Substitutions in a nanobody against a nucleotidyltransferase domain protein

The target is a nucleotidyltransferase domain-containing protein from Verrucomicrobiota.

Target sequence: MPRISEKQRLQLIEALAAFKPAVIYLFGSFGTPSQHQGSDMDIAFLPSVATDPVACFRIAGELTELFGRQVDLVNLTQASTVFAKEVLRTGTPIAADSPALQQQFEMLTLADYARLNEERQAVLAS

Starting nanobody sequence: QVKLQESGGGLVQPGGSLRLSCASSVPLGDNLNVGWYRQAPGKQRELVAGIVPGDITAYADSVKGRFTISRDDAKNTVFLQMNSLTTEDTAVYYCNAQLVENGRISVYWGQGTQVTVSS

In silico complex, binder last:
């Protein structure tokens, strides 16, 4: 079962088009059995071009109006490794213009997360 | 949670001016983007003006040269100065805040303030 309608999917693709995203994820509880009426729509994307803060402002506002609910929008190039790992853990790719770049991002995120855990284990052992 | 309180709306004659205020429950800082949307009866809500950290601003074409957005970090408040108003500016104006944390943008809306331009 798709977590969002085809109309919603196309609306997200069009809204984020200026950032030429390699992949867009829907993450969190929206479109899952855990969803409730107040649930945020949590969207993450991997841009392939530089993102302008004014453009992000316009797009985030547009998405909230478009879907009639709170929308959280995550630029994965600016996300912490821990948060990017959470997006991968709970998220579903809903569009992927570049599956190769998506796969590279996912592998690098998991590798960075594993390295972060090694550093944490060294600190905790001290 | 960001809470927003708009004020400054009202009735004004064509050619007049109003100043809208949006007070934020959190500091504006370097990670809160704030702006104004408006919605006229029967129309979709549209962006009017936005201000991001570094005082970088953007305006809808229909308001450029007439409206000015600004921020006062000490008061946690963003202002929209609206000059040379026309009946086409009649709408409910909504404050919109977008908190940016580690690439995550969380969007918050105010309740809206009515602006009516009529003779």
């Amino acid at each position: 079962m798709p977590r969002i309608s085809e109309k919603q999917r196309l609306q997200l693709i069009e809204a984020l088009a200026a950032f030429k995203p390699a992949v867009i994820y829907l993450f969190g509880s929206f479109g899952t059995p855990s969803q409730h009426q107040g649930s945020d729509m949590d969207i993450a994307f991997l841009p392939s071009v530089a993102t302008d803060p004014v453009a992000c402002f316009r797009i985030a506002g547009e998405l909230t109006e478009l879907f009639g609910r709170q929308v959280d929008l995550v630029n994965l190039t600016q996300a912490s490794t821990v948060f990017a790992k959470e997006v991968l853990r709970t998220g579903t790719p809903i569009a992927a213009d570049s599956p190769a770049l998506q796969q590279q991002f996912e592998m690098l995120t998991l590798a960075d997360y594993a390295r972060l855990n090694e550093e944490r284990q060294a600190v905790l052992a001290s | 949670q960001v809470k927003l309180q708009e004020s400054g709306g009202g009735l004004v004659q064509p050619g007049g001016s109003l100043r809208l205020s949006c007070a934020s429950s959190v500091p504006l800082g370097d990670n809160l983007n704030v702006g104004w949307y408006r919605q006229a009866p029967g129309k979709q809500r549209e962006l009017v003006a936005g201000i991001v950290p570094g005082d970088i601003t953007a305006y809808a074409d229909s308001v450029k040269g007439r409206f000015t957005i600004s921020r006062d970090d000490a008061k946690n408040t963003v202002f929209l100065q609206m000059n040379s108003l026309t009946t086409e500016d009649t709408a409910v104006y909504y404050c919109n805040a977008q908190l940016v944390e580690n690439g995550r943008i969380s969007v918050y809306w105010g309740q809206g303030t009515q602006v009516t331009v009529s003779s």

All structures and binding effects described here are model predictions, not experimental findings.

What does Ile105Leu, in the binder's CDR3, do to the starting design? The modelled interaction gets much weaker. Ile105 rests against target Leu73 and shares a backbone hydrogen bond with it, whereas the leucine variant cannot be placed reliably. Both side chains are hydrophobic, so shape probably matters, perhaps because isoleucine's beta branch favors strand pairing. The starting design remains the running best.

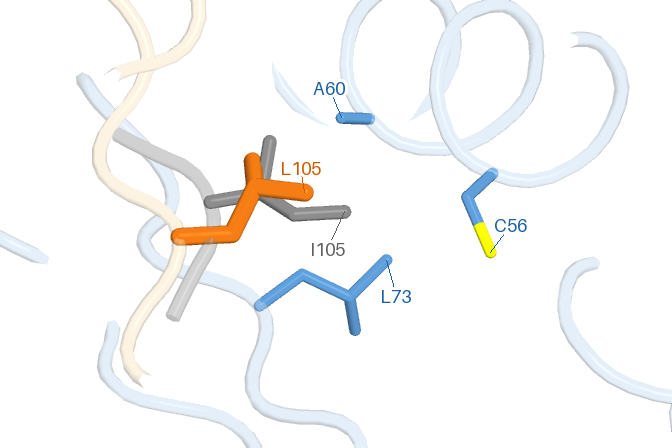
Ile105Leu is shown with the old side chain in gray, the new one in orange, and target Cys56, Ala60 and Leu73 in blue. Each close-up shows one of several predicted models, with close polar atoms joined by dashes; the description keeps to bonds found in a majority of the models.

How does Asn102Asp, also in CDR3, fare? It is predicted to stabilize the complex and becomes the running best. Asparagine only grazes target Gln78 and Ala79. Aspartate lies against Ala79, Ser80 and Phe83 and hydrogen bonds to both the backbone and side chain of Ser80. A carboxylate suits such donors, which seems to outweigh a lost contact between binder Val107 and target Thr64.

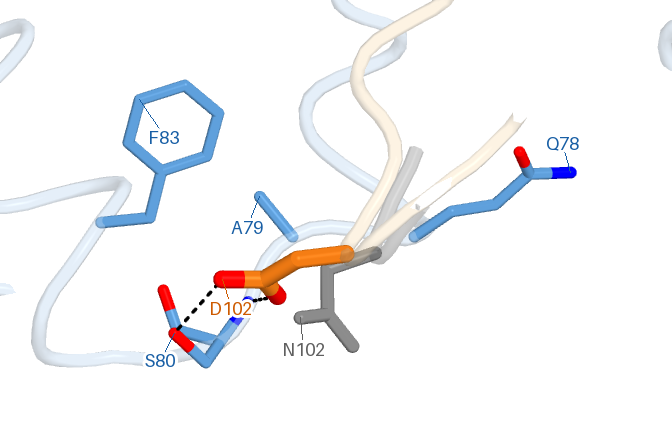
Asn102Asp is shown with target Gln78, Ala79, Ser80 and Phe83.

What follows from Ile105Arg? The variant is far less likely to bind, by the model, and is dropped. The pairing with target Leu73 gives way to an uncertain placement. A long, charged side chain probably fits poorly where even leucine cannot replace isoleucine.

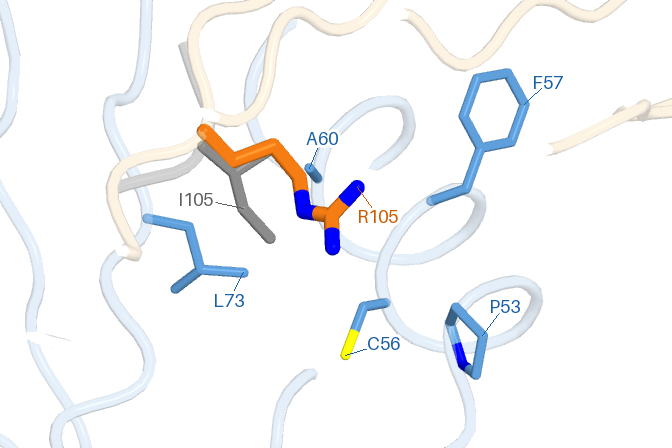
Ile105Arg is shown with target Pro53, Cys56, Phe57, Ala60 and Leu73.

What is the effect of Asn33Ile in CDR1? The predicted effect is strongly negative, so Asn33 stays. Asparagine lies against target Phe57, while the isoleucine variant has no dependable binding arrangement. An aromatic neighbor evidently does not guarantee that a more hydrophobic residue will fit.

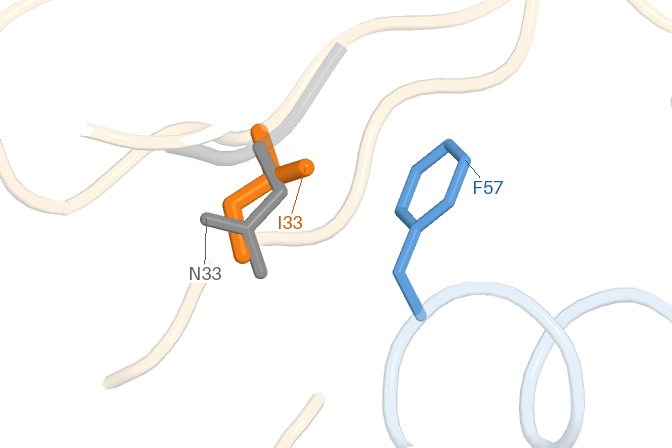
Asn33Ile is shown with target Phe57.

How does Gln98Met in CDR3 compare with the running best? It is inferior by the score and is set aside. Glutamine contacts target Phe57 and hydrogen bonds to its backbone. With methionine, the binder docks differently and this residue meets target Gln104 instead. The missing amide may have helped fix the orientation.

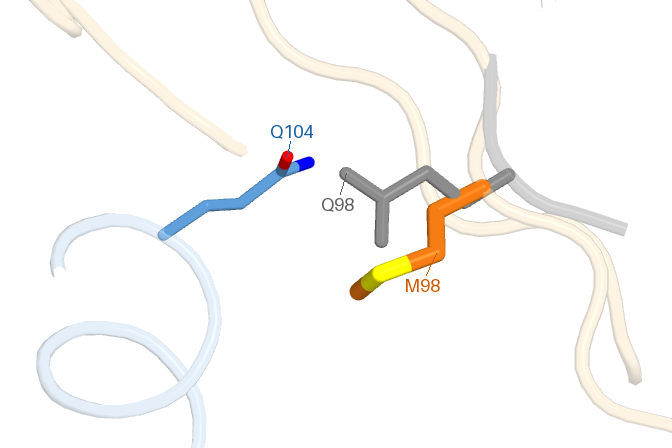
Gln98Met is shown with target Gln104, with the old binder laid onto the new pose.

What happens with Ser106Lys in CDR3? The modelled interaction is about the same, and serine is retained. In the running best, Ser106 only brushes target Gln70 and Asp72. Lysine lies along Asp72 and forms salt bridges with it and target Asp40. The cost of desolvating and ordering a flexible side chain may cancel that gain.

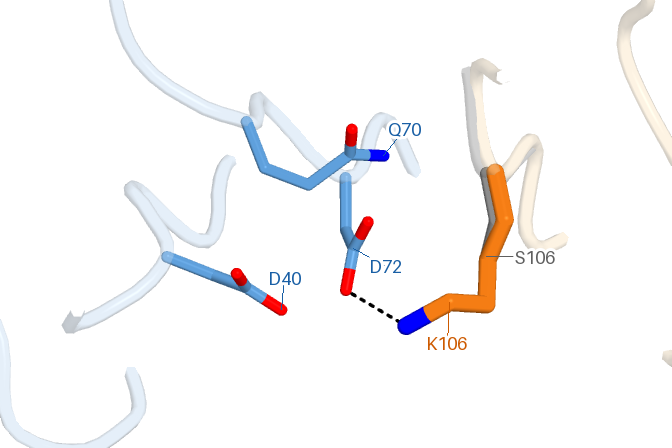
Ser106Lys is shown with target Asp40, Gln70 and Asp72.

What does Gly29Ser + Val34Met, both in CDR1, bring? The pair is superior by the score and joins Asp102 in the running best. Before and after, position 29 has no lasting target contact and position 34 only skims target Phe57. The contacts do not explain the gain, and neither substitution can be credited alone.

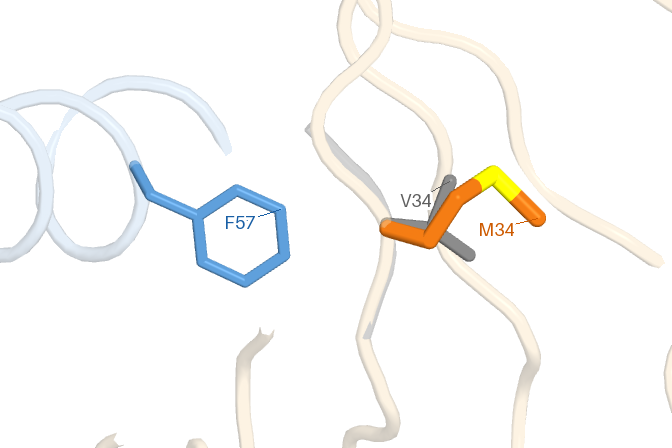
Val34Met is shown with target Phe57.

How does the complex respond to Ala58Met in the binder's CDR2? The modelled interaction gets stronger, and Met58 is carried forward. Alanine contacts target Val54, while methionine reaches Phe57 too. Its longer, flexible side chain plausibly covers more of this hydrophobic helix face.

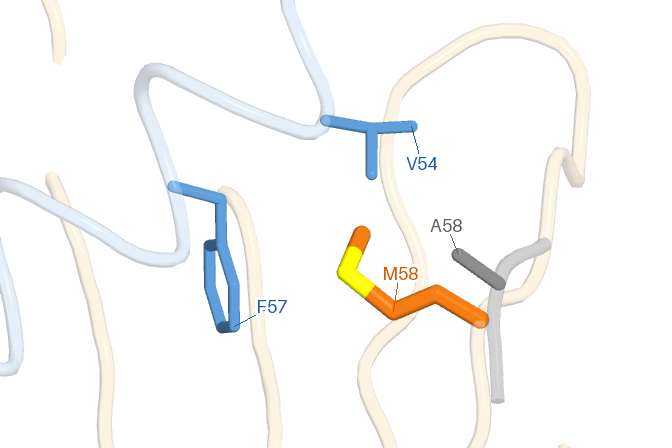
Ala58Met is shown with target Val54 and Phe57.

What comes of Gly50Asp + Tyr108Glu, in CDR2 and CDR3 respectively? The pair is predicted to destabilize the complex greatly and is discarded. Gly50 makes glancing contact with target Phe57, as Tyr108 does with target Gln70, but the variant cannot be docked with confidence. Charge beside the aromatic ring may be costly, though this trial does not separate the two substitutions.

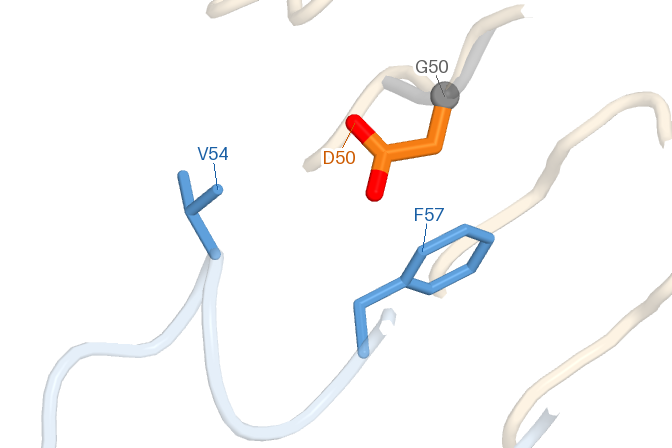
Gly50Asp is shown with target Val54 and Phe57, with the variant laid onto the earlier design's pose.

Does Val107Trp in CDR3 help or hinder? It is far inferior by the score, so valine stays. Valine contacts target Ala60. Tryptophan adds Leu63, Val71, Leu73 and a backbone hydrogen bond to Gln70, and binder Tyr37 gains packing and a hydrogen bond with target Phe57. However, binder Leu47 loses target Arg58, and binder Gln98 moves its hydrogen bond from the backbone of target Phe57 to that of Cys56. The bulky ring may distort the fit despite the added contacts.

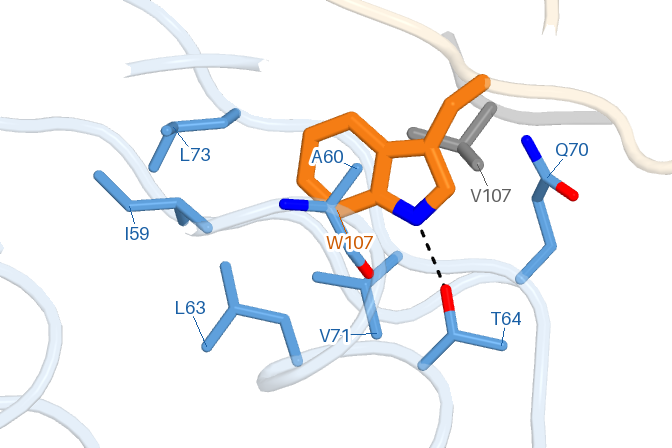
Val107Trp is shown with target Ile59, Ala60, Leu63, Thr64, Gln70, Val71 and Leu73.

What does Ser106Gly do? The predicted effect is negative, and it is not kept. In the current running best, serine hydrogen bonds to target Asp72, whereas glycine hardly reaches Asp72 or Gln70. A backbone hydrogen bond appears between binder Gly103 and target Gln78 but seemingly does not compensate. Since lysine is tolerated at 106, a polar partner for Asp72 may be what counts.

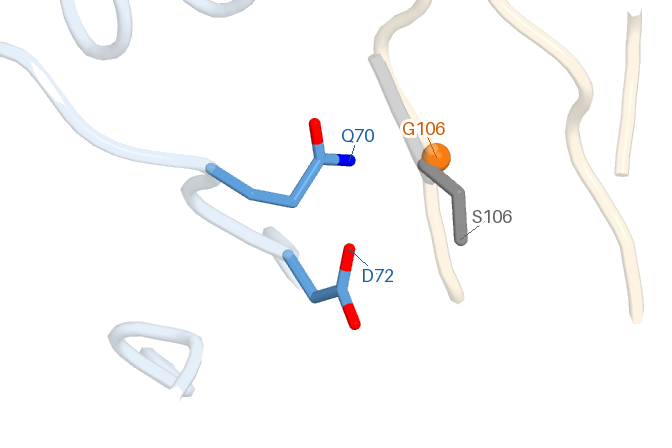
Ser106Gly is shown with target Gln70 and Asp72.

How does Asn96Asp, at the base of CDR3, turn out? By the model, the variant is much less likely to bind, and Asn96 remains. Asparagine lightly touches target Phe57, while aspartate presses against it. The two are similar in size, so burying a charge beside a nonpolar ring is a likely penalty.

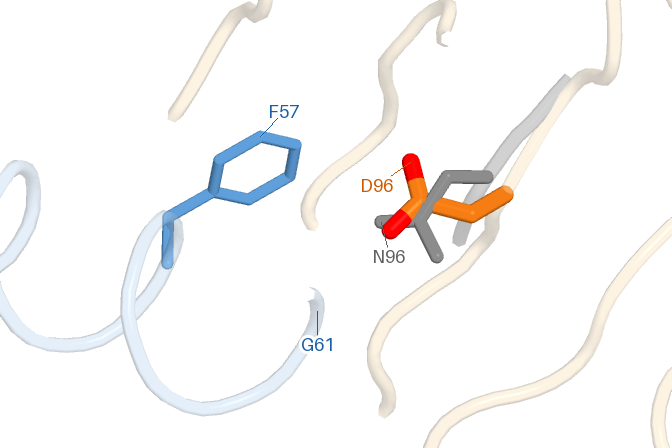
Asn96Asp is shown with target Phe57 and Gly61.

What about Gly50Asn in CDR2? The modelled interaction gets far weaker, so glycine is kept. Its slight contact with target Phe57 gives way to an unreliable placement of the binder. As with the earlier pair containing Asp50, there may simply be no room for the added side chain.

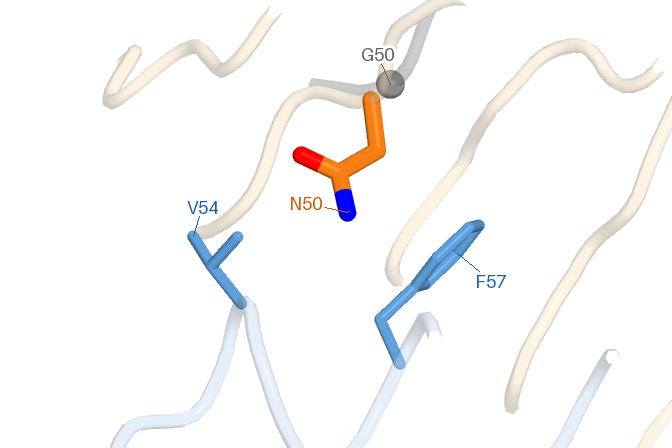
Gly50Asn is shown with target Val54 and Phe57.

What results from Gln98Asn? It is predicted to destabilize the complex sharply and is dropped. Asparagine still contacts target Phe57 but lacks glutamine's hydrogen bond to its backbone. Together with the methionine trial, this suggests that the position needs both an amide and enough length to deliver it.

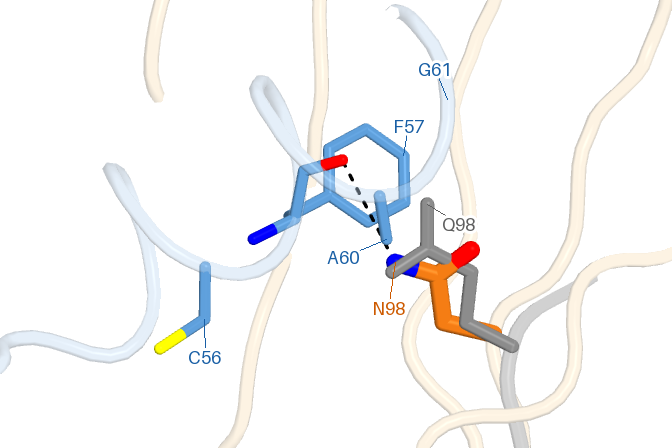
Gln98Asn is shown with target Cys56, Phe57, Ala60 and Gly61.

How does Gly103Leu in CDR3 perform? It is much inferior by the score, leaving the running best unchanged. Glycine pairs backbone to backbone with target Asn75, while the leucine variant finds no convincing position. The loop may need glycine's small size or its unusual backbone angles.

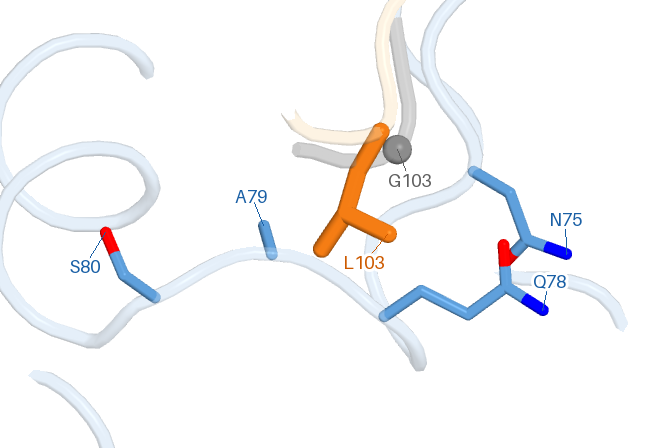
Gly103Leu is shown with target Asn75, Gln78, Ala79 and Ser80.

What is the effect of Pro53Asn in the binder's CDR2? The predicted effect is positive, and the variant becomes the running best. The binder's proline makes no consistent contact, whereas asparagine rests against the target's own Pro53. Binder Val52 also gains target Pro53 and Val54, and binder Ile105 gains target Ala60. Releasing proline's backbone constraint may let the loop settle closer.

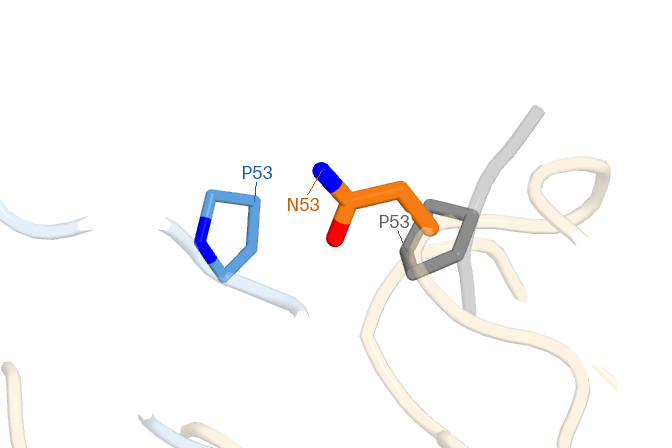
The binder's Pro53Asn is shown with target Pro53.

What does Ile56Gln in CDR2 change? The variant is about level by the score, and isoleucine is retained. Isoleucine grazes target Val54, and glutamine grazes both Val54 and target Pro53. The position seems too peripheral for this change in polarity to matter.

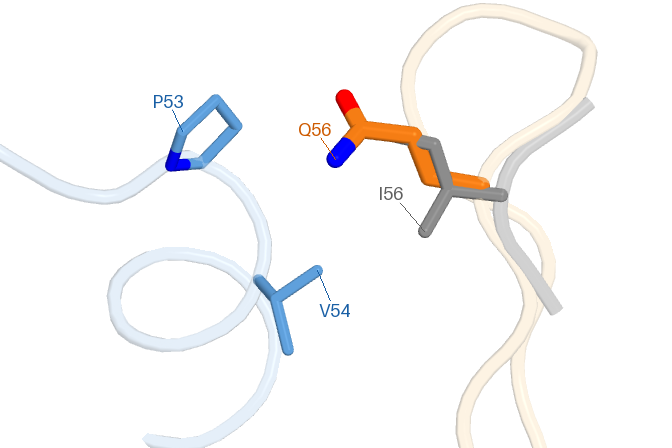
Ile56Gln is shown with target Pro53 and Val54.

The overall best design carries Gly29Ser + Val34Met + Pro53Asn + Ala58Met + Asn102Asp. It is far superior to the start by the score, and its interface is predicted with confidence.

Final sequence: QVKLQESGGGLVQPGGSLRLSCASSVPLSDNLNMGWYRQAPGKQRELVAGIVNGDITMYADSVKGRFTISRDDAKNTVFLQMNSLTTEDTAVYYCNAQLVEDGRISVYWGQGTQVTVSS

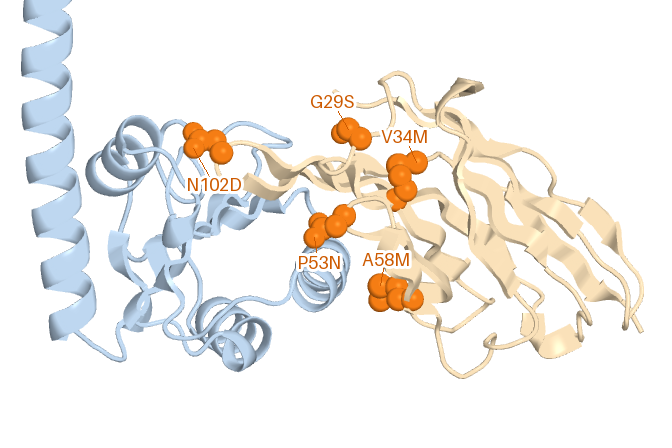
The whole final complex is shown with the target in pale blue, the binder in pale orange, and side chains that differ from the start as orange spheres.

The predictions favor a binder whose CDR3 runs along the target's strand, with glycine at 103 and isoleucine at 105 pairing with target Asn75 and Leu73. Binder Arg104, never varied, forms salt bridges with target Asp42 and Asp72. Aspartate at 102 suits the target's Ser80 loop, a polar residue suits 106, and compact valine suits 107.

Around target Phe57, the predictions favor binder Gln98 for its hydrogen bond, Val52 and Met58 for hydrophobic cover, and asparagine at 33 and 53. The untested framework residues Tyr37, Leu47 and Trp109 also line this helix, while binder Arg45 pairs with target Glu65. The predictions argue against added bulk at binder positions 50, 103 and 107, negative charge at 96, and even conservative substitutions at 98 and 105.